Recognition of ribosomal protein bL12 by a helical minibinder

The surface this minibinder covers on large ribosomal subunit protein bL12, from Candidatus Hepatoplasma crinochetorum, has two parts: a largely hydrophobic face on the N-terminal helices, and a C-terminal patch where leucine and methionine lie among basic side chains. All structures and outcomes described here come from computation, and none has been measured.

Target sequence: MAINIENFIKDLEEMKVADLNKLIKAIEEKFNVSAALQVSAQGQMGDGAENAEKTVVLKSPGENKLAVIKLVRDLLGLGLMEAKKFVDNGGNIKENISADEAEKVAAQFKEIGADVEIK

Starting binder, 93 residues: SFSDDEIVEVVELLIEIAKYLESKGGDKETKDLLLRAFEVIMNLLKRIKPSKALDGFKKVYSVAKKYDEDSGILILISAAESDHKEIIKELLN

Backbone model:
């Protein structure tokens, strides 16, 4: 009997969130699923020698939150739930990029109704 | 590599973890971990045959939808993007 579900459920009630985090991380590593969550969508600049360092900030997803989640996923290369977490919290979509790239990124978000700021 | 049945078994455990985290509710750490559980479940289910993934998608969708509407819809999007389109009909019933 490899796994007893009743005992597992009892064990869950006694586990701390930190222990559950370790368990889920171990599953991710064993099944090689965490590698698909990592991405390099931020690599389009990476030169730091731009004429101005700009940051695009997500202020609000607006009325089309799902479209914004999908755009964040695609642009940052996140998983869907990771992108949802980002959109729920808001934050810096891209940092240390040129003014031209910041305008392009901001335009993508504004096109679907998101409220973004370049600073 | 892992068989479809081994993946289903692990998904069942992850779903029990997700149910527990959803019922526990509360703080940011718990919510973040719940979303991570949904992500892992979706990624595992996409790797197995649709016929074997159906029950798992139904269960994770139920937990995700109870947590919030966006999470439920993201499960549907994941299924649609990954050759599991027939499952969407079942989830919408």
């Amino acid at each position: 009997m490899a796994i007893n579900i009743e005992n597992f459920i009892k064990d869950l009630e006694e586990m701390k969130v930190a222990d559950l985090n370790k368990l889920i991380k171990a599953i991710e590593e064993k099944f090689n699923v965490s590698a698909a969550l990592q991405v390099s969508a931020q690599g389009q600049m990476g030169d730091g020698a731009e004429n101005a360092e700009k940051t695009v900030v997500l202020k609000s997803p607006g009325e089309n939150k799902l479209a914004v989640i999908k755009l964040v996923r695609d642009l940052l290369g996140l998983g869907l739930m990771e992108a949802k977490k980002f959109v729920d919290n808001g934050g810096n979509i891209k940092e240390n990029i040129s003014a031209d790239e910041a305008e392009k990124v901001a335009a993508q978000f504004k096109e679907i109704g998101a409220d973004v700021e370049i600073k | 590599s892992f068989s479809d049945d081994e993946i289903v078994e692990v998904v069942e455990l992850l779903i029990e973890i997700a149910k527990y985290l959803e019922s526990k509710g509360g703080d940011k750490e718990t919510k973040d971990l719940l979303l991570r559980a949904f992500e892992v479940i979706m990624n595992l289910l996409k790797r197995i045959k649709p016929s074997k993934a159906l029950d798992g998608f139904k269960k994770v969708y139920s937990v995700a939808k109870k947590y919030d509407e966006d999470s439920g819809i993201l499960i549907l999007i994941s299924a649609a993007e990954s050759d599991h389109k027939e499952i969407i009909k079942e989830l919408l019933n």

The binder's helix 1 lies along the N-terminal face, helix 4 covers the C-terminal patch, and helix 2 spans both. Each mutant is made from, and compared with, the current lead, initially the starting design.

The first mutant, L35K, E39D and N43D in helix 2, ranks lower. Asp39 keeps the glutamate's hydrogen bonds to the backbone of target Leu80, Met81 and Glu82, but sits near the negative charge of Glu82. Lys35 and Asp43 retain their predecessors' partners, while binder Asp68 loses its salt bridge to target Lys84. The cost may be partly electrostatic.

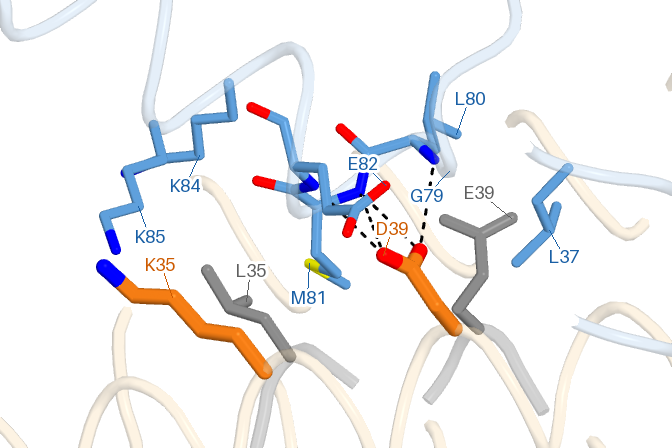
E39D and L35K near target Leu80, Met81, Glu82 and Lys85, with old side chains gray, new ones orange and target residues blue. Dashes in these pictures mark polar contacts in a single prediction; the description keeps to bonds found in a majority of the models.

Combining I17H, D68Q and L74V puts the design far behind in the prediction, with no reliable binding geometry. Binder Ile17 had rested against target Phe8, Leu20 and Leu23, and binder Leu74 against Ile69, Leu80, Met81 and Lys84. A polar ring and a shorter side chain plausibly weaken both patches, while Gln68 cannot form a salt bridge.

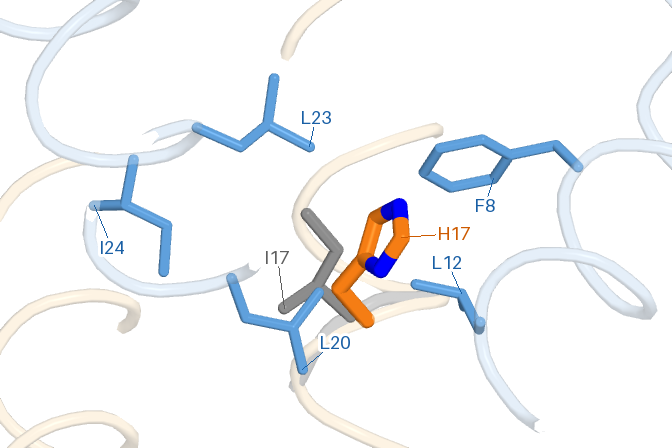
I17H, laid onto the earlier pose, among target Phe8, Leu20 and Leu23.

With F2Y, V10T, L13M and M42Y, the modelled interface improves. Tyr2 and Thr10 preserve the contacts around target Phe31. Met13 keeps target Phe8 and exchanges Ile3 for Ile27, while Tyr42 trades packing against target Met81 for a hydrogen bond to the Leu80 backbone. Either new contact could contribute, though neither is isolated. This mutant becomes the current lead.

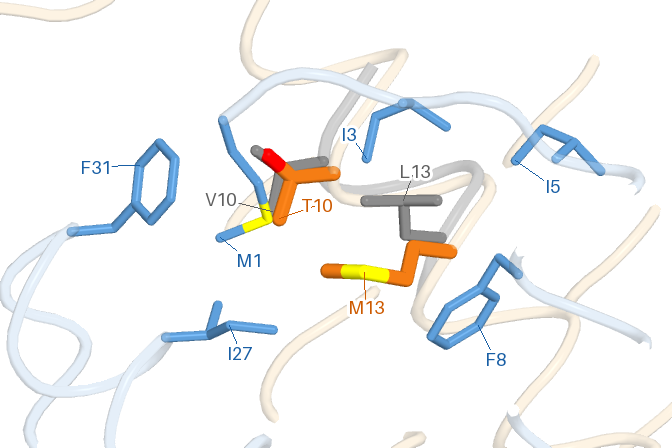
L13M and V10T beside target Ile3, Phe8, Ile27 and Phe31.

The helix 2 mutations D32E, R36Y, E39K and N43T are expected to hurt greatly, and the binder can no longer be placed with confidence. Arg36 had formed a salt bridge with target Glu28, which tyrosine cannot reproduce. Lysine at binder position 39 likewise cannot accept hydrogen bonds from the target backbone.

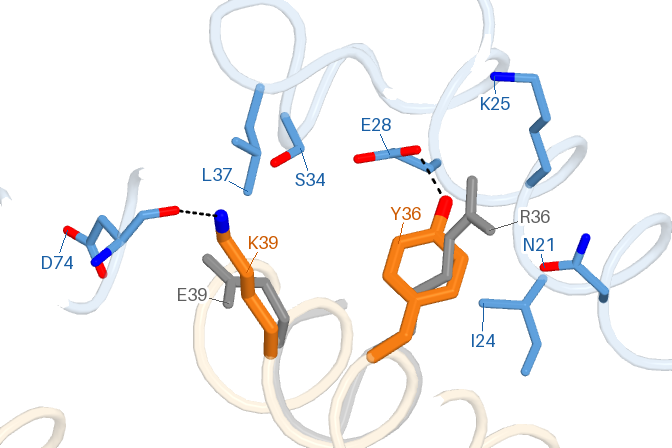
R36Y and E39K with target Asn21, Ile24, Lys25 and Glu28.

A mutant carrying E16D, I17M, R36H and I73F ranks lower. The shorter Asp16 largely withdraws from target Phe8 and Ile9, and Met17 exchanges Phe8 for Leu12. His36 hydrogen-bonds to target Glu28 in place of the salt bridge, while Phe73 still meets target Leu66. Thinner coverage of Phe8 and the lost charge pair are possible causes.

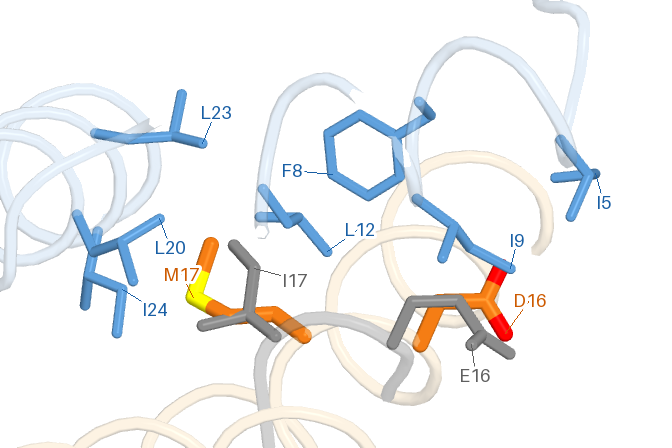
I17M and E16D near target Phe8, Ile9 and Leu12.

Under T10Y, M13I, T30I and E39F, the modelled interface deteriorates sharply. Phe39 lies against target Val33, Gly79 and Met81 but forfeits the backbone hydrogen bonds, suggesting that packing is a poor substitute here. Tyr10 adds target Lys30, Ile13 reaches target Ile3 instead of Ile27, and binder position 30 stays peripheral.

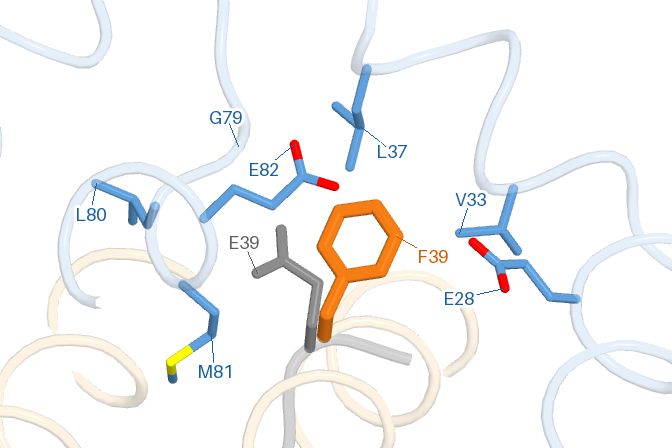
E39F beside target Val33, Gly79, Leu80 and Met81.

The set Y2V, K28T, F38L and E39S ranks far lower. Ser39 touches target Met81 but makes none of the glutamate's backbone hydrogen bonds. Leu38 also stays on Met81, Val2 loses target Lys30, and Thr28 has no lasting partner. New salt bridges to target Lys30 and Lys85 apparently do not compensate.

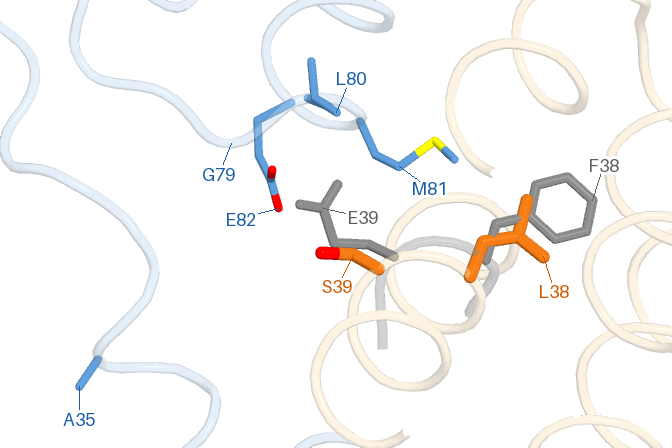
E39S and F38L near target Gly79, Leu80, Met81 and Glu82.

Together, L14F, L21V and D70E come out far behind in the prediction. Glu70 forms salt bridges with both Lys65 and Lys84 of the target, and Phe14 gains target Ile24. However, Val21 only grazes target Leu20, and binder Ile17 loses Leu20 and Ile24. Disturbed packing along helix 1 may outweigh the added charge pair.

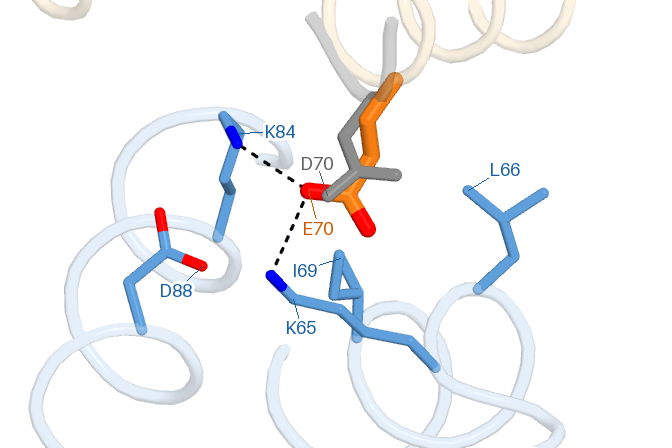
D70E among target Lys65, Ile69, Lys84 and Asp88.

Introducing Y2L, E9L and I77W is expected to hurt. Leu2 keeps target Lys30 and Phe31, Leu9 gives up a marginal contact, and Trp77 adds target Lys70 while retaining Leu80. These local changes do not readily explain the result, although binder Glu39 also loses its hydrogen bond to the target's Glu82 backbone.

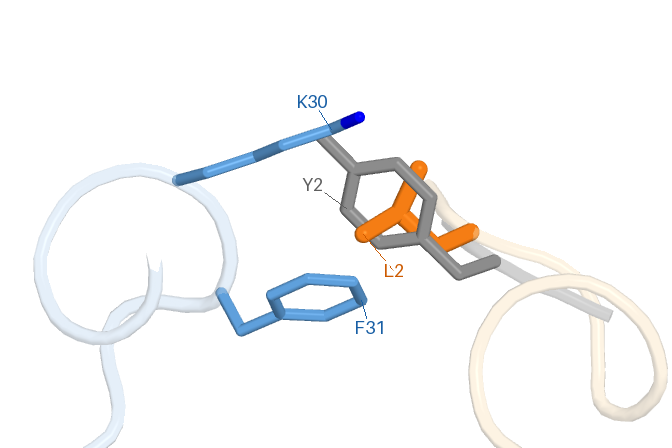
Y2L beside target Lys30 and Phe31.

The mutant with I17T, E29Q, L35H and L74I ranks much lower. Where Ile17 reached target Phe8, Leu20, Leu23 and Ile24, the small, polar Thr17 meets only Leu12. Ile74 loses target Ile69, and Gln29 loosens from target Val17. His35 gains a hydrogen bond to target Lys84, probably a small return for so much lost packing.

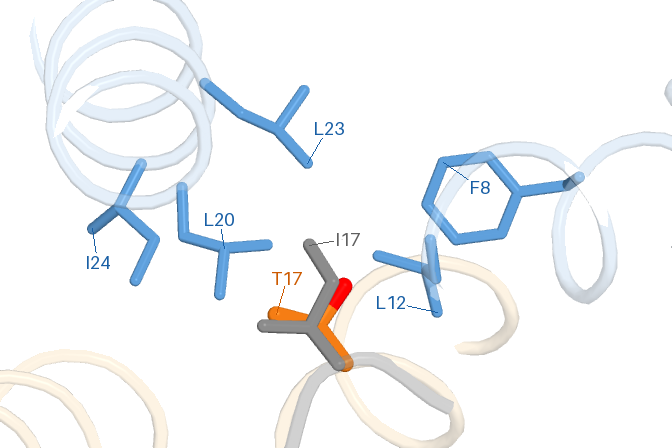
I17T among target Phe8, Leu12, Leu20, Leu23 and Ile24.

With L33M, E39F, R47Q and L74R, the design falls far behind in the prediction, and no dependable complex emerges. The mutations remove the Glu39 carboxylate and put a charge where Leu74 met mostly hydrophobic partners. They also replace Leu33, which covered target Leu20 and Ile24, and Arg47, which bonded to the backbone of target Phe31. Their effects cannot be separated.

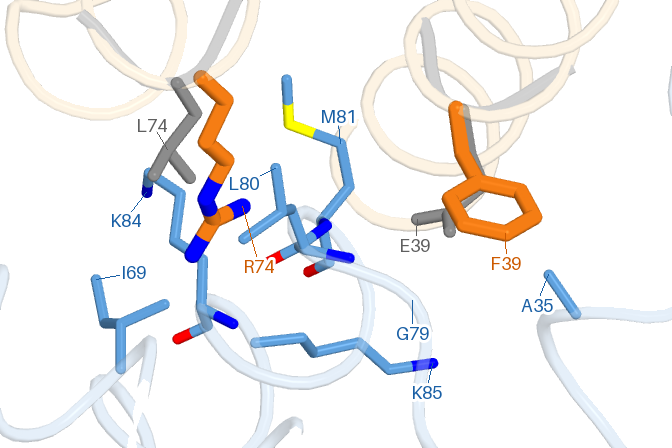
E39F and L74R, laid onto the earlier pose, near target Ile69, Leu80, Met81 and Lys84.

After M13H, Y20N, E29N and E81Q, the modelled interface deteriorates markedly. His13 loses target Ile27, and Asn29 scarcely reaches target Val17. Asn20 bonds to the backbone of target Leu12 but leaves Glu13 and Leu20. In helix 4, neutral Gln81 gives up the salt bridge to target Arg73, so both patches may suffer.

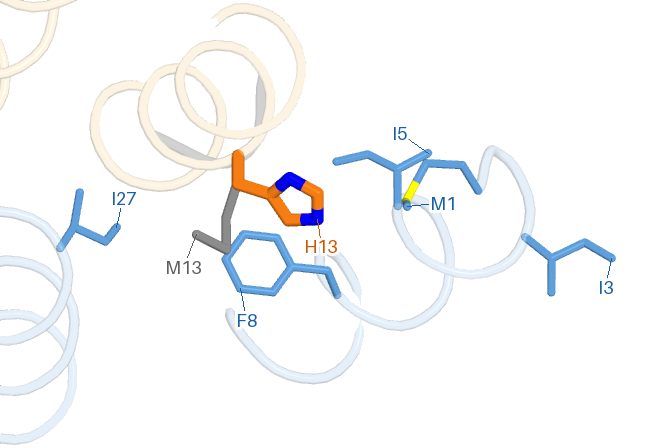
M13H near target Ile5, Phe8 and Ile27.

The combination E16L, L35V, E39Q and L44I ranks far lower, and its placement on the target is uncertain. Glutamine has nearly the shape of Glu39 without the charge, which hints that charge matters there. Yet the other replaced residues had covered target Phe8, Met81 and Phe31, and altered packing could also be responsible.

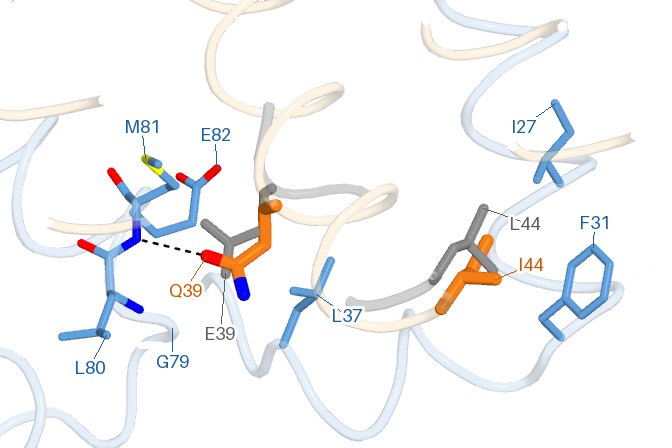
E39Q and L44I with target Phe31, Leu80, Met81 and Glu82.

The mutations E9K, I77A and E81M are expected to hurt substantially. Ala77 no longer reaches target Leu80, and the binder's new Met81 lies against target Arg73 without the former salt bridge. Position 9 has little contact before or after, so the helix 4 losses seem the likelier cause.

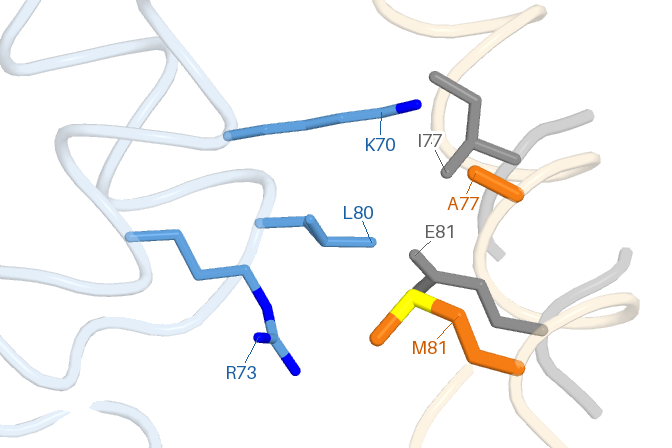
E81M and I77A beside target Lys70, Arg73 and Leu80.

A mutant bearing Y20K, E39D and L76I comes out ahead in the prediction. Asp39 preserves the hydrogen bonds to the target backbone, this time without a close approach to the Glu82 charge, and binder Asp32 gains a salt bridge to target Lys85. Lys20 only brushes the surface tyrosine covered, Ile76 makes no persistent target contact, and binder Ile77 slips off Leu80. The contacts thus explain little of the gain. All three mutations pass into the current lead.

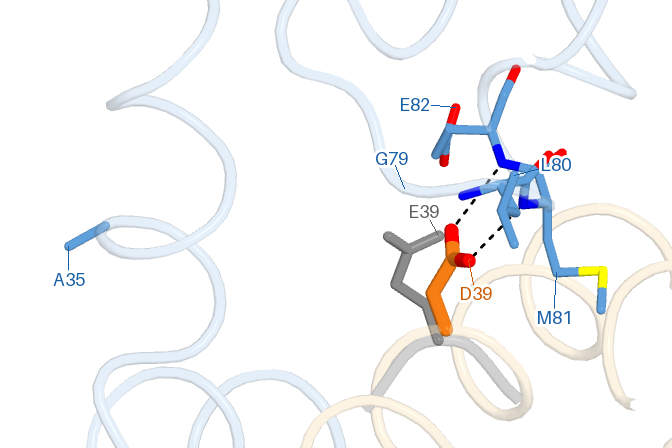
E39D beside target Gly79, Leu80, Met81 and Glu82.

With D39M, S71Q and I73L, the design ranks far lower. Met39 loses the backbone hydrogen bonds and merely skims target Leu66. Binder positions 71 and 73 part from target Met81 and Leu66, and other helix 2 contacts disappear, suggesting that much of the C-terminal patch disengages.

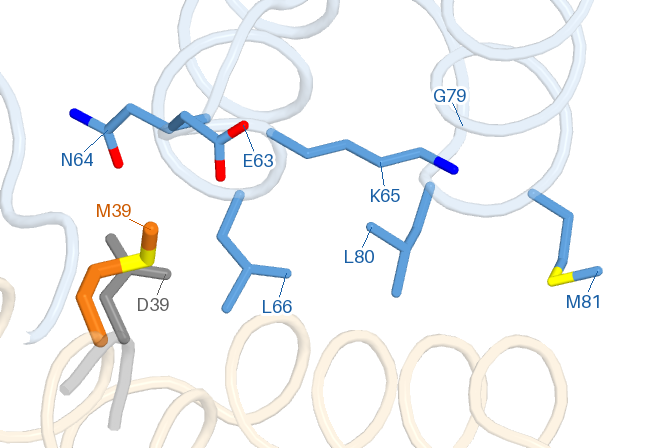
D39M with target Leu66, Gly79, Leu80 and Met81.

The best design overall carries F2Y, V10T, L13M, Y20K, E39D, M42Y and L76I. It ranks higher than the start, and its interface is predicted with confidence.

Final sequence: SYSDDEIVETVEMLIEIAKKLESKGGDKETKDLLLRAFDVIYNLLKRIKPSKALDGFKKVYSVAKKYDEDSGILIIISAAESDHKEIIKELLN

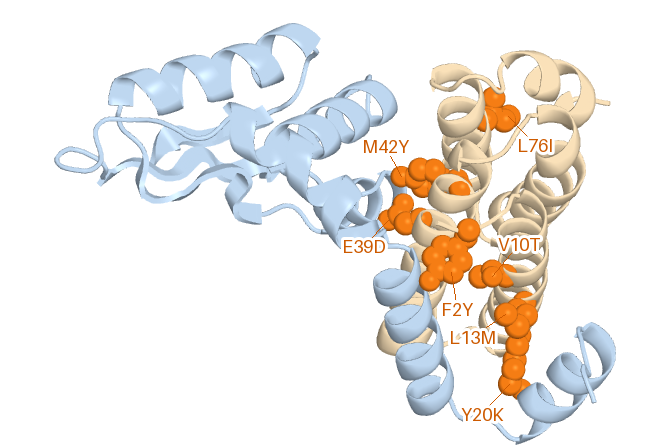
The final complex, with the target pale blue, the binder pale orange and side chains that differ from the start as orange spheres.

Because every mutant combines several mutations, preferences at single positions remain inferences. The predictions most consistently favor a carboxylate, Asp or Glu, at binder position 39. It meets target Leu80 to Glu82 at the start of a helix, where exposed backbone amides suit a negative charge. Every mutant with Lys, Phe, Ser, Gln or Met there ranks far lower.

The predictions also favor hydrophobic support on both patches: binder Ile17 among target Phe8, Leu20, Leu23 and Ile24, and binder Leu35 and Leu74 around target Met81. The higher-ranking designs pair binder Arg36 with target Glu28 and binder Glu81 with target Arg73, and they accommodate Met13 against target Phe8 and Tyr42 at the Leu80 backbone. The changes to avoid, on these predictions, are removing the charge at position 39, shrinking or reshaping the hydrophobic anchors or making them polar, and breaking those salt bridges.